The site on the SUKH-4 immunity protein from Micromonosporaceae posed a mixed chemical problem. Its helices and loops set aromatic and small nonpolar side chains among carboxylates, so a binder had to cover greasy surface without stripping charged groups of water and leaving them unpaired. Every structure and every statement about binding here came from computation rather than measurement.

Target sequence: MSAPVEDVPGWESLSPELRERFRAADLPAALLKLDDSANFLLGPALTEQDVPPLGQLLRFGYGTGLFEGEFCLSLATGAVHLIRPDLPPNFVNSTLDQFGQSARLTLRYERDLTEGDVDTYTDAAEQIRAGIARIDPAADETDTYWDSLYYELAAGTYTNFE

Starting minibinder: DREEEIERLADRFLAEAPEYEGDIAYVSIDEAIDYAAANGLPLTKDEQVELMRLFRKRKPGSRIRRDDGGELSLYYRIR

Co-folded model of the target and the binder:
């Protein structure tokens, strides 16, 4: 049985080392889908590109809507950035593995975030922030991707209430 | 005392700033944050989260959403 990333176009072009990193990261196919938007979707292709000032990046995912952009792995540093239209790159995680851990942590609270009351989704947001700080302290700094997402989670933006 | 000022801000906006569309009321959270800053109470991110929590607790069954223009508001039914 293959991981979701192995079905993404471009997988066969990756070095054995990169394939091993992506397998180990165990990336989800999606994170926090809401109607026609999502915070993270795997794919649509694994594509290398040069993004000054960061250099060579490998795009592996994307967000739509409020978090529009491309999730890219820096081939020079191993860090993950969100490359946004007409905005500076936004730091996500220090490594791909830490991004995978952070995303899976968030998914464990998905029901609380989407179906919970204010106390439930606020507590979930705080647990996610604390867990991400333990996984990757750099990801918990001001104005990073995860810091911005914390604000939206705490607001209840992803609840399914009508 | 900052906690008391944040509570007063929430209570003020819920009392004086609702706008209405049919049986739905809405109160701009962004306007509350801007008002606070303009009146000497610039809120930190944690304080903004507390303000949002207070809005939700004061209006059970409400929800916070961004509109098409990106403005964050509290929505609740009048009845």
């Amino acid at each position: 049985m293959s991981a979701p990333v192995e079905d993404v176009p471009g997988w066969e072009s990756l070095s054995p080392e990169l394939r091993e990193r992506f397998r180990a990261a165990d990336l989800p196919a999606a994170l926090l889908k809401l109607d026609d938007s999502a915070n993270f979707l795997l794919g649509p292709a694994l594509t290398e590109q040069d993004v000054p000032p960061l250099g060579q990046l490998l795009r592996f995912g994307y967000g739509t809507g409020l978090f529009e952009g491309e999730f890219c792995l820096s081939l020079a540093t191993g860090a993950v950035h969100l490359i946004r239209p007409d905005l500076p790159p936004n730091f996500v995680n220090s490594t791909l593995d830490q991004f995978g851990q952070s995303a899976r942590l968030t998914l464990r609270y998905e029901r609380d975030l989407t179906e919970g009351d204010v106390d439930t989704y606020t507590d979930a947001a705080e647990q996610i922030r604390a867990g991400i700080a333990r996984i990757d302290p750099a990801a918990d700094e001001t104005d990073t991707y995860w810091d911005s997402l914390y604000y939206e989670l705490a607001a209840g933006t992803y609840t399914n209430f009508e | 005392d900052r906690e008391e000022e944040i509570e007063r801000l929430a209570d003020r906006f819920l009392a004086e700033a609702p706008e209405y569309e049919g049986d739905i009321a809405y109160v701009s959270i962004d306007e509350a944050i801007d008002y606070a800053a303009a009146n000497g109470l610039p809120l930190t991110k944690d304080e903004q989260v507390e303000l949002m929590r207070l809005f939700r607790k004061r209006k059970p069954g409400s929800r916070i959403r961004r509109d098409d223009g990106g403005e964050l508001s509290l929505y609740y039914r009048i009845r």

The 79-residue binder met the site mainly through helix 3 and strand 3. A script chose the substitutions, all in the binder, and each design was compared with the current lead, initially the starting sequence.

## Design 1

p.Val49Trp replaced a helix 3 residue resting on target Tyr150, Tyr151 and Ala154, and p.Leu72Asp a strand 4 residue grazing target Tyr151. Predicted affinity came out far behind the current lead. No reliable pose emerged. The indole may have been too bulky, or the carboxylate costly to bury.

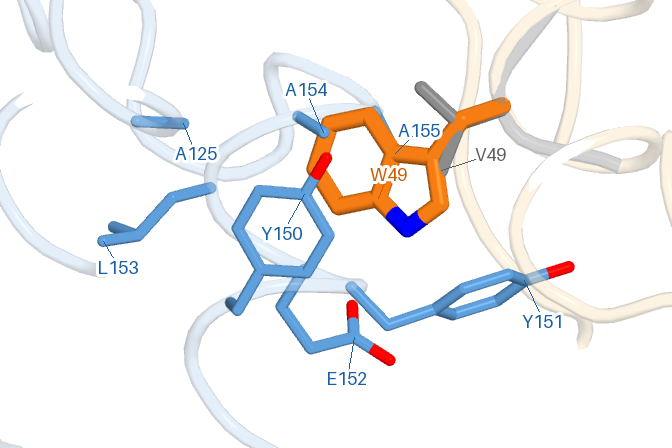
p.Val49Trp overlaid on the lead's pose near target Tyr150, Tyr151 and Ala154, with the old side chain gray, the new one orange and target residues blue. Throughout, dashed lines are the polar contacts of just the one model drawn; some don't hold up in repeat predictions, and the text doesn't count them.

## Design 2

This design combined p.Arg56Tyr, p.Arg65Gly and p.Leu72Thr. Arg56 had lain against target Val118 and Tyr121, hydrogen-bonding to the latter, while Arg65 in strand 3 had hydrogen-bonded to target Gly156 and Thr159. Leu72 was peripheral. Modelled affinity was greatly lowered. The complex could not be placed confidently, perhaps because glycine had no side chain to reach the target loop.

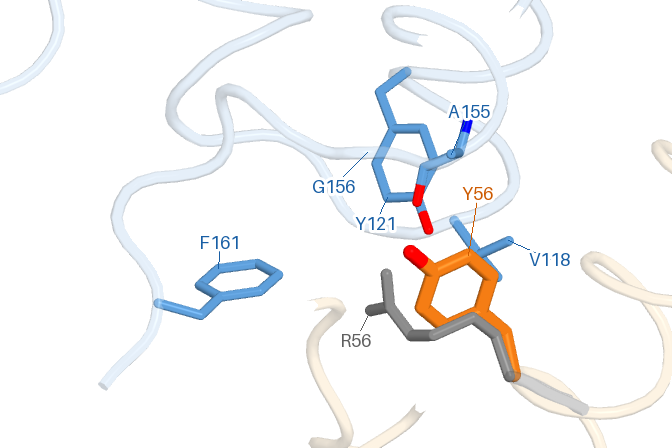
p.Arg56Tyr overlaid on the lead's pose near target Val118 and Tyr121.

## Design 3

p.Gln48Met removed a helix 3 amide that packed against and hydrogen-bonded to target Tyr151, and p.Arg63Met altered a strand 3 contact with target Phe161. The pair was flagged for a large predicted affinity loss. Its pose was uncertain, but methionine would be a poor hydrogen-bonding substitute for glutamine.

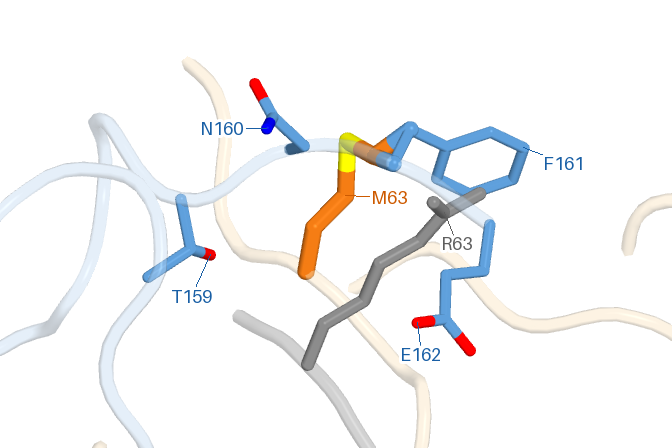
p.Arg63Met near target Phe161.

## Design 4

p.Ile33Met changed a helix 2 residue that only brushed target Tyr151, while p.Arg56Leu and p.Arg63Asn replaced the arginines on target Tyr121 and Phe161, respectively. Computed affinity fell far behind the current lead. No dependable pose was found. Losing two positive charges may have hurt beside this acidic surface.

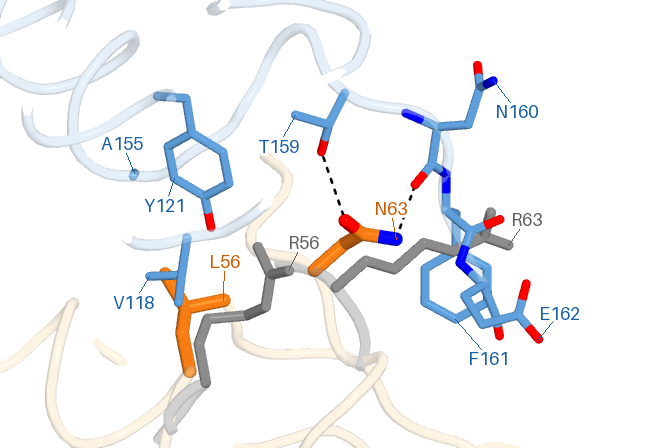
p.Arg56Leu and p.Arg63Asn with target Val118, Tyr121 and Phe161.

## Design 5

Met52 in helix 3 had covered target Tyr151 and Ala155, and Arg66 in strand 3 had formed a salt bridge with target Glu152. With p.Met52Ile and p.Arg66Ala, expected affinity was sharply lowered. The binder's placement was unresolved. Alanine could not pair with the glutamate, and branched isoleucine may have fitted less well than flexible methionine.

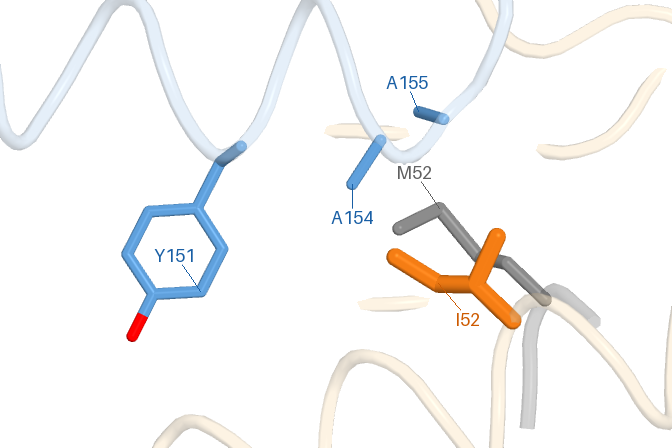
p.Met52Ile near target Tyr151, Ala154 and Ala155.

## Design 6

p.Glu7Ala affected a helix 1 residue with no consistent target contact. p.Arg53Lys replaced a helix 3 residue that touched target Val118 and paired with target Asp119. The design was flagged for a predicted affinity gain and became the current lead.

Ala7 stayed off the interface, while Lys53 gave up the salt bridge and lay against target Val118 and Thr122. That packing may have helped, as might alanine's helix preference or the removal of a negative charge.

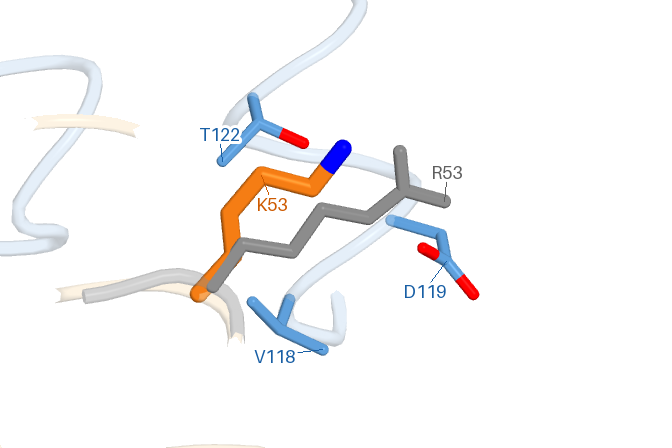
p.Arg53Lys with target Val118, Asp119 and Thr122.

## Design 7

p.Ile64Asp and p.Arg66Val both altered strand 3, where Ile64 had packed against target Ala155 and Arg66 had contacted target Leu66 and Glu152. Predicted affinity trailed the current lead by a wide margin. No trustworthy pose resulted. Removing a cation and adding an anion near the target glutamate was plausibly unfavorable.

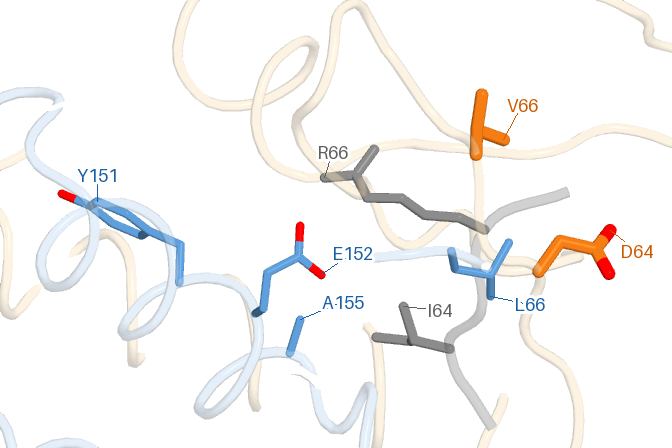
p.Arg66Val and p.Ile64Asp with target Leu66, Glu152 and Ala155.

## Design 8

p.Arg63Val and p.Arg66Tyr replaced the arginines facing target Phe161 and Glu152, respectively. Modelled affinity was greatly lowered.

Val63 still touched target Phe161, and Tyr66 packed against and hydrogen-bonded to target Glu152 but left target Leu66. Binder Ile24, Arg56 and Arg65 even gained contacts with target Phe161, Thr159 and Thr157, respectively. The contacts did not clearly explain the drop, although a neutral hydrogen bond may have been a poor exchange for a salt bridge.

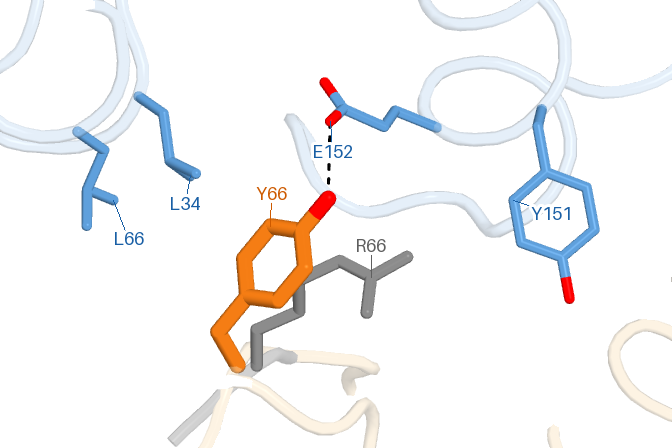
p.Arg66Tyr near target Leu66, Tyr151 and Glu152.

## Design 9

p.Ile64Leu reshaped the contact with target Ala155, and p.Arg65Gly removed the side chain bonded to the target backbone at Gly156 and Thr159. A large affinity loss was flagged by the prediction. The pose was indeterminate. As in design 2, glycine would have forfeited those hydrogen bonds and could have loosened the strand.

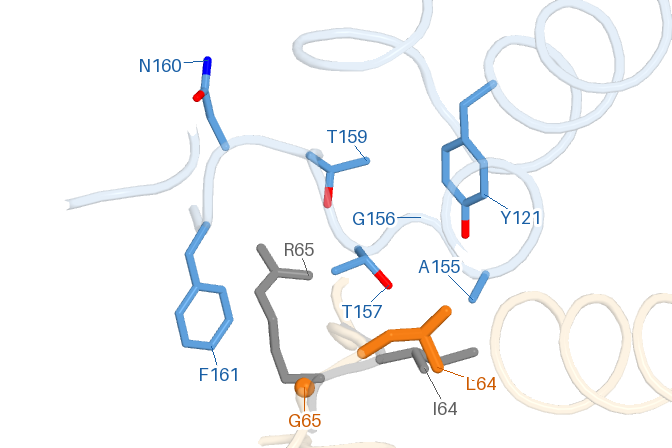
p.Ile64Leu and p.Arg65Gly overlaid on the lead's pose near target Ala155, Gly156 and Thr159.

## Design 10

This design carried p.Gln48Glu, p.Arg56Lys and p.Arg63Gly, at positions contacting target Tyr151, target Val118 and Tyr121, and target Phe161, respectively. Its computed affinity came out ahead, and it became the current lead.

Glu48 kept both packing and hydrogen bonding with target Tyr151, and a carboxylate is a strong acceptor for a phenolic hydroxyl. Lys56 kept its packing but lost the hydrogen bond. Gly63 hardly reached target Phe161, which binder Tyr75 now contacted, so removing the side chain may have made room for aromatic packing. The three contributions could not be separated.

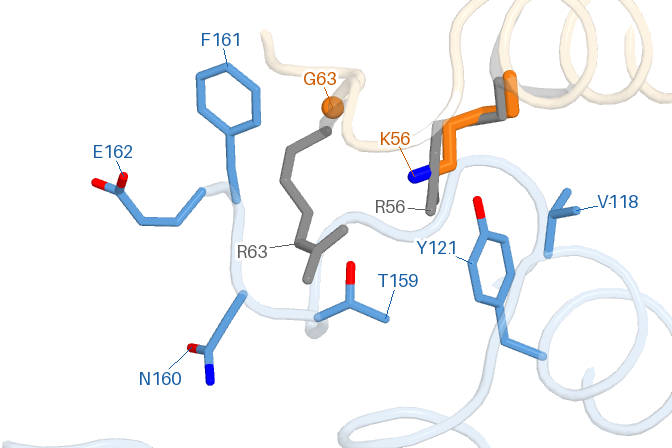
p.Arg56Lys and p.Arg63Gly with target Val118, Tyr121 and Phe161.

## Design 11

p.Gly61Tyr enlarged a loop residue that skimmed target Phe161 and Glu162, and p.Leu72Met replaced one now resting on target Tyr151. Expected affinity was greatly lowered. Tyr61 made little contact, Met72 reached target Tyr151 and Ala155, and binder Val49 left target Tyr150. Methionine may have disturbed neighboring packing, or the loop may have needed glycine's flexibility.

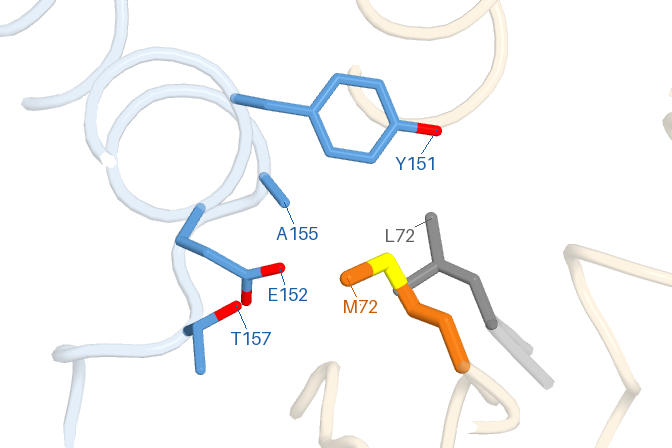
p.Leu72Met near target Tyr151 and Ala155.

## Design 12

p.Glu48Ile and p.Arg66Ile replaced the polar partners of target Tyr151 and Glu152, respectively. The design was flagged for a large predicted affinity loss.

Neither isoleucine held a steady contact, and the binder shifted. Its Ile29 met target Glu152 and its Lys45 paired with target Asp143, but its Asp46, Val49 and Met52 lost target Arg129, Tyr150 and Tyr151, respectively. The two polar interactions had probably helped to fix the binder's orientation.

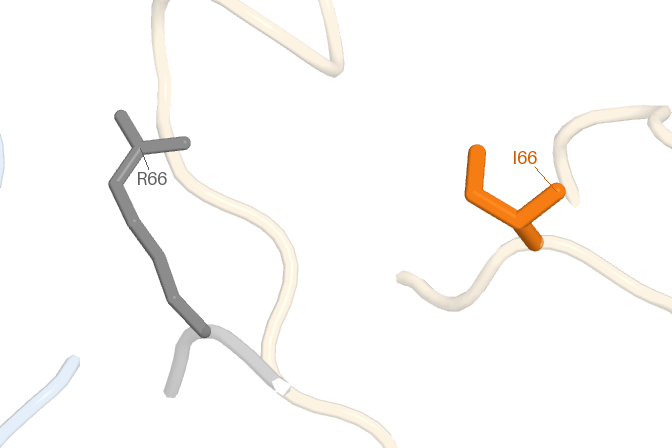
p.Arg66Ile with the previous binder overlaid on the new pose and no target residue close enough to draw.

## Design 13

p.Ser62Ile in a loop and p.Tyr76Val in strand 4 changed residues with only glancing contact with target Phe161. Predicted affinity came out far behind the current lead. No confident placement was obtained. Such slight contacts did not explain the loss, which may have arisen within the binder's own fold.

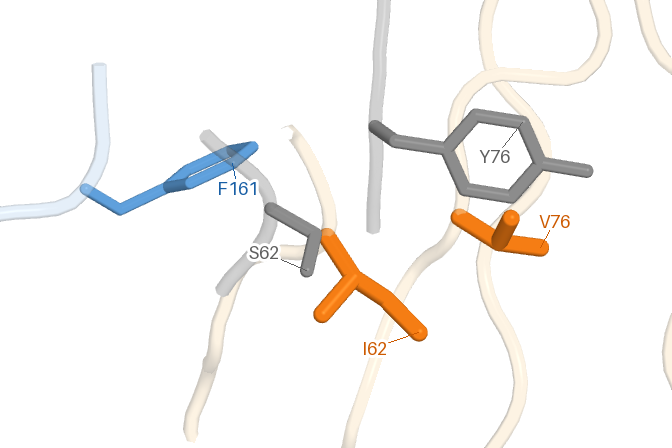
p.Ser62Ile and p.Tyr76Val overlaid on the lead's pose near target Phe161.

## Design 14

p.Lys53Leu, p.Ile64Trp and p.Arg65Gln came together. Lys53 had touched target Val118, Ile64 had grazed target Ala155 and Thr157, and Arg65 had bonded to the target loop's backbone. Modelled affinity was steeply lowered. The complex had no well-defined pose. Two cations were lost, glutamine had less reach than arginine, and tryptophan may have crowded the strand.

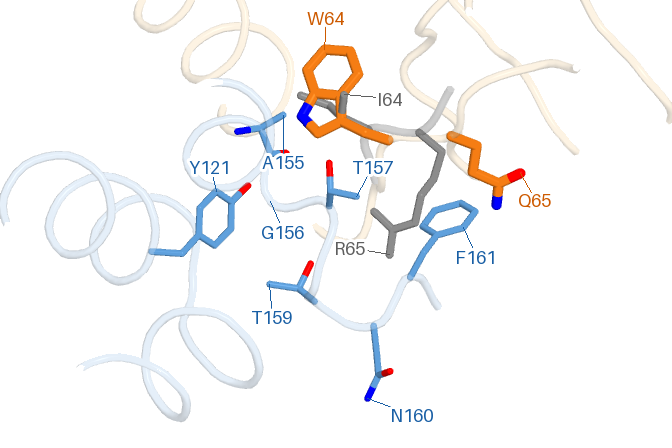
p.Arg65Gln and p.Ile64Trp overlaid on the lead's pose near target Ala155, Gly156 and Thr159.

## Design 15

p.Lys57Glu reversed a helix 3 charge that had lain on target Val118 and paired with target Asp119. It was joined by p.Ile64Leu and p.Tyr76Ile, at marginal contacts with target Ala155 and Phe161, respectively. The computation flagged a large affinity loss. No reliable pose was available, but repulsion from the target aspartate was a plausible cause.

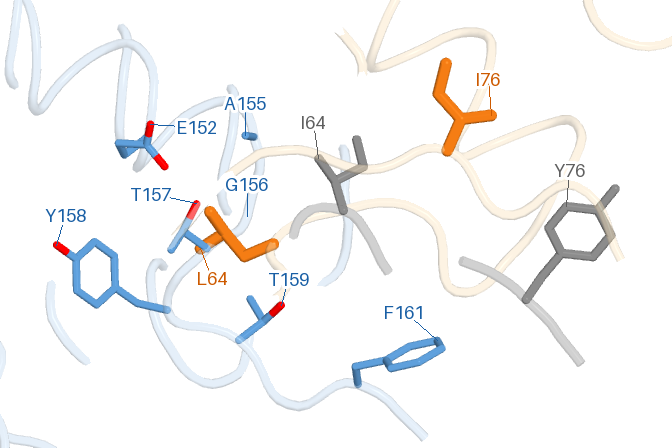
p.Ile64Leu and p.Tyr76Ile overlaid on the lead's pose near target Ala155, Thr157 and Phe161.

## Design 16

p.Asp46Glu lengthened a helix 3 acid that paired with target Arg129 and sat close to target Glu126, while p.Lys57Ser shortened the partner of target Val118 and Asp119. Expected affinity fell far behind the current lead.

Glu46 kept its salt bridge and escaped the like-charge contact, whereas Ser57 lost its ion pair and scarcely reached target Val118. Together with design 15, this suggested that position 57 needed a long cation.

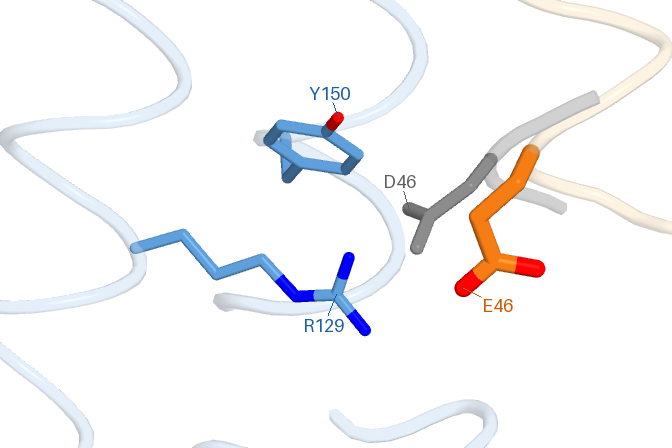
p.Asp46Glu near target Arg129 and Tyr150.

## Design 17

p.Val49Ile added a carbon where valine now touched target Tyr150 and Ala154, and p.Arg65Lys replaced the donor to the target backbone at Gly156 and Thr159. Predicted affinity was raised, and the design became the current lead.

Ile49 additionally reached target Tyr151, and Lys65 bonded to the backbone of target Thr157 and Thr159. Binder Ile24 and Arg66 also gained packing against target Phe161 and Leu66, respectively. Fuller nonpolar packing with a retained cationic donor probably helped, though neither substitution was tested alone.

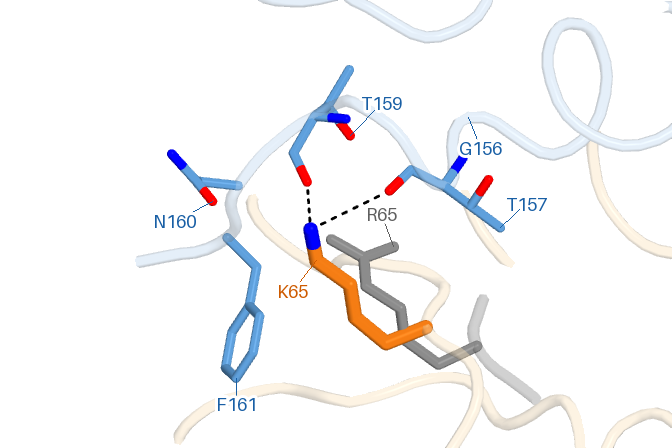
p.Arg65Lys with target Gly156, Thr157 and Thr159.

## Design 18

p.Ile49Tyr placed a ring at the contact with target Tyr150, Tyr151 and Ala154, and p.Arg66Lys shortened the partner of target Leu66 and Glu152. The pair was flagged for a large predicted affinity loss. Its pose remained uncertain. Tyrosine may have overfilled the space, like tryptophan in design 1, or lysine may have lacked the guanidinium's reach and geometry.

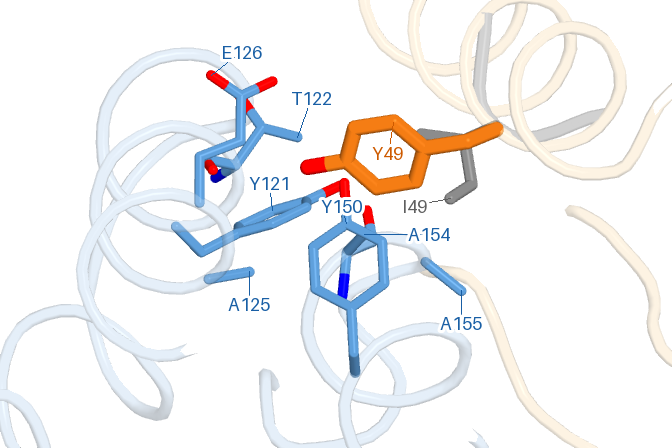
p.Ile49Tyr overlaid on the lead's pose near target Tyr121, Tyr150 and Ala154.

## Final design and site preferences

Design 17 was the best overall, with a confidently modelled interface and a predicted affinity far above that of the start. It carried p.Glu7Ala, p.Gln48Glu, p.Val49Ile, p.Arg53Lys, p.Arg56Lys, p.Arg63Gly and p.Arg65Lys.

Final sequence: DREEEIARLADRFLAEAPEYEGDIAYVSIDEAIDYAAANGLPLTKDEEIELMKLFKKRKPGSGIKRDDGGELSLYYRIR

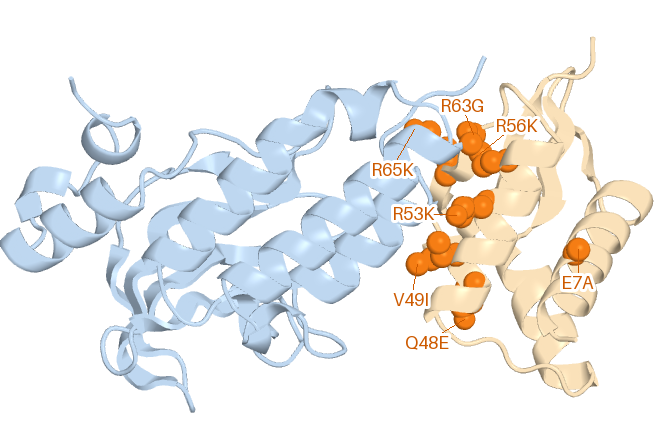
The whole final complex, with the target pale blue, the binder pale orange and side chains that differ from the start as orange spheres.

Because substitutions always came in groups, preferences at single positions remained inferences. The predictions favored a modestly sized aliphatic center, with binder Ile49 and Met52 against target Tyr150, Tyr151, Ala154 and Ala155, and a hydrogen-bond acceptor at position 48 for target Tyr151.

Around that center they favored long cations. Binder Lys45 paired with target Asp143 and Asp147, Lys57 with target Asp119 and Arg66 with target Glu152. Lysines at positions 53 and 56 laid their aliphatic stems on target Val118, and Lys65 bonded to the target loop's backbone. Glycine at position 63 accompanied packing of binder Tyr75 and Ile24 on target Phe161.

The predictions disfavored designs with aromatic bulk at position 49, a nonpolar residue at 48, or loss of the positive charge at 53, 56, 57 or 65. They also disfavored every design that replaced binder Arg66, even with lysine, or that altered binder Ile64, Leu72 or Tyr76, however modest those last three contacts appeared.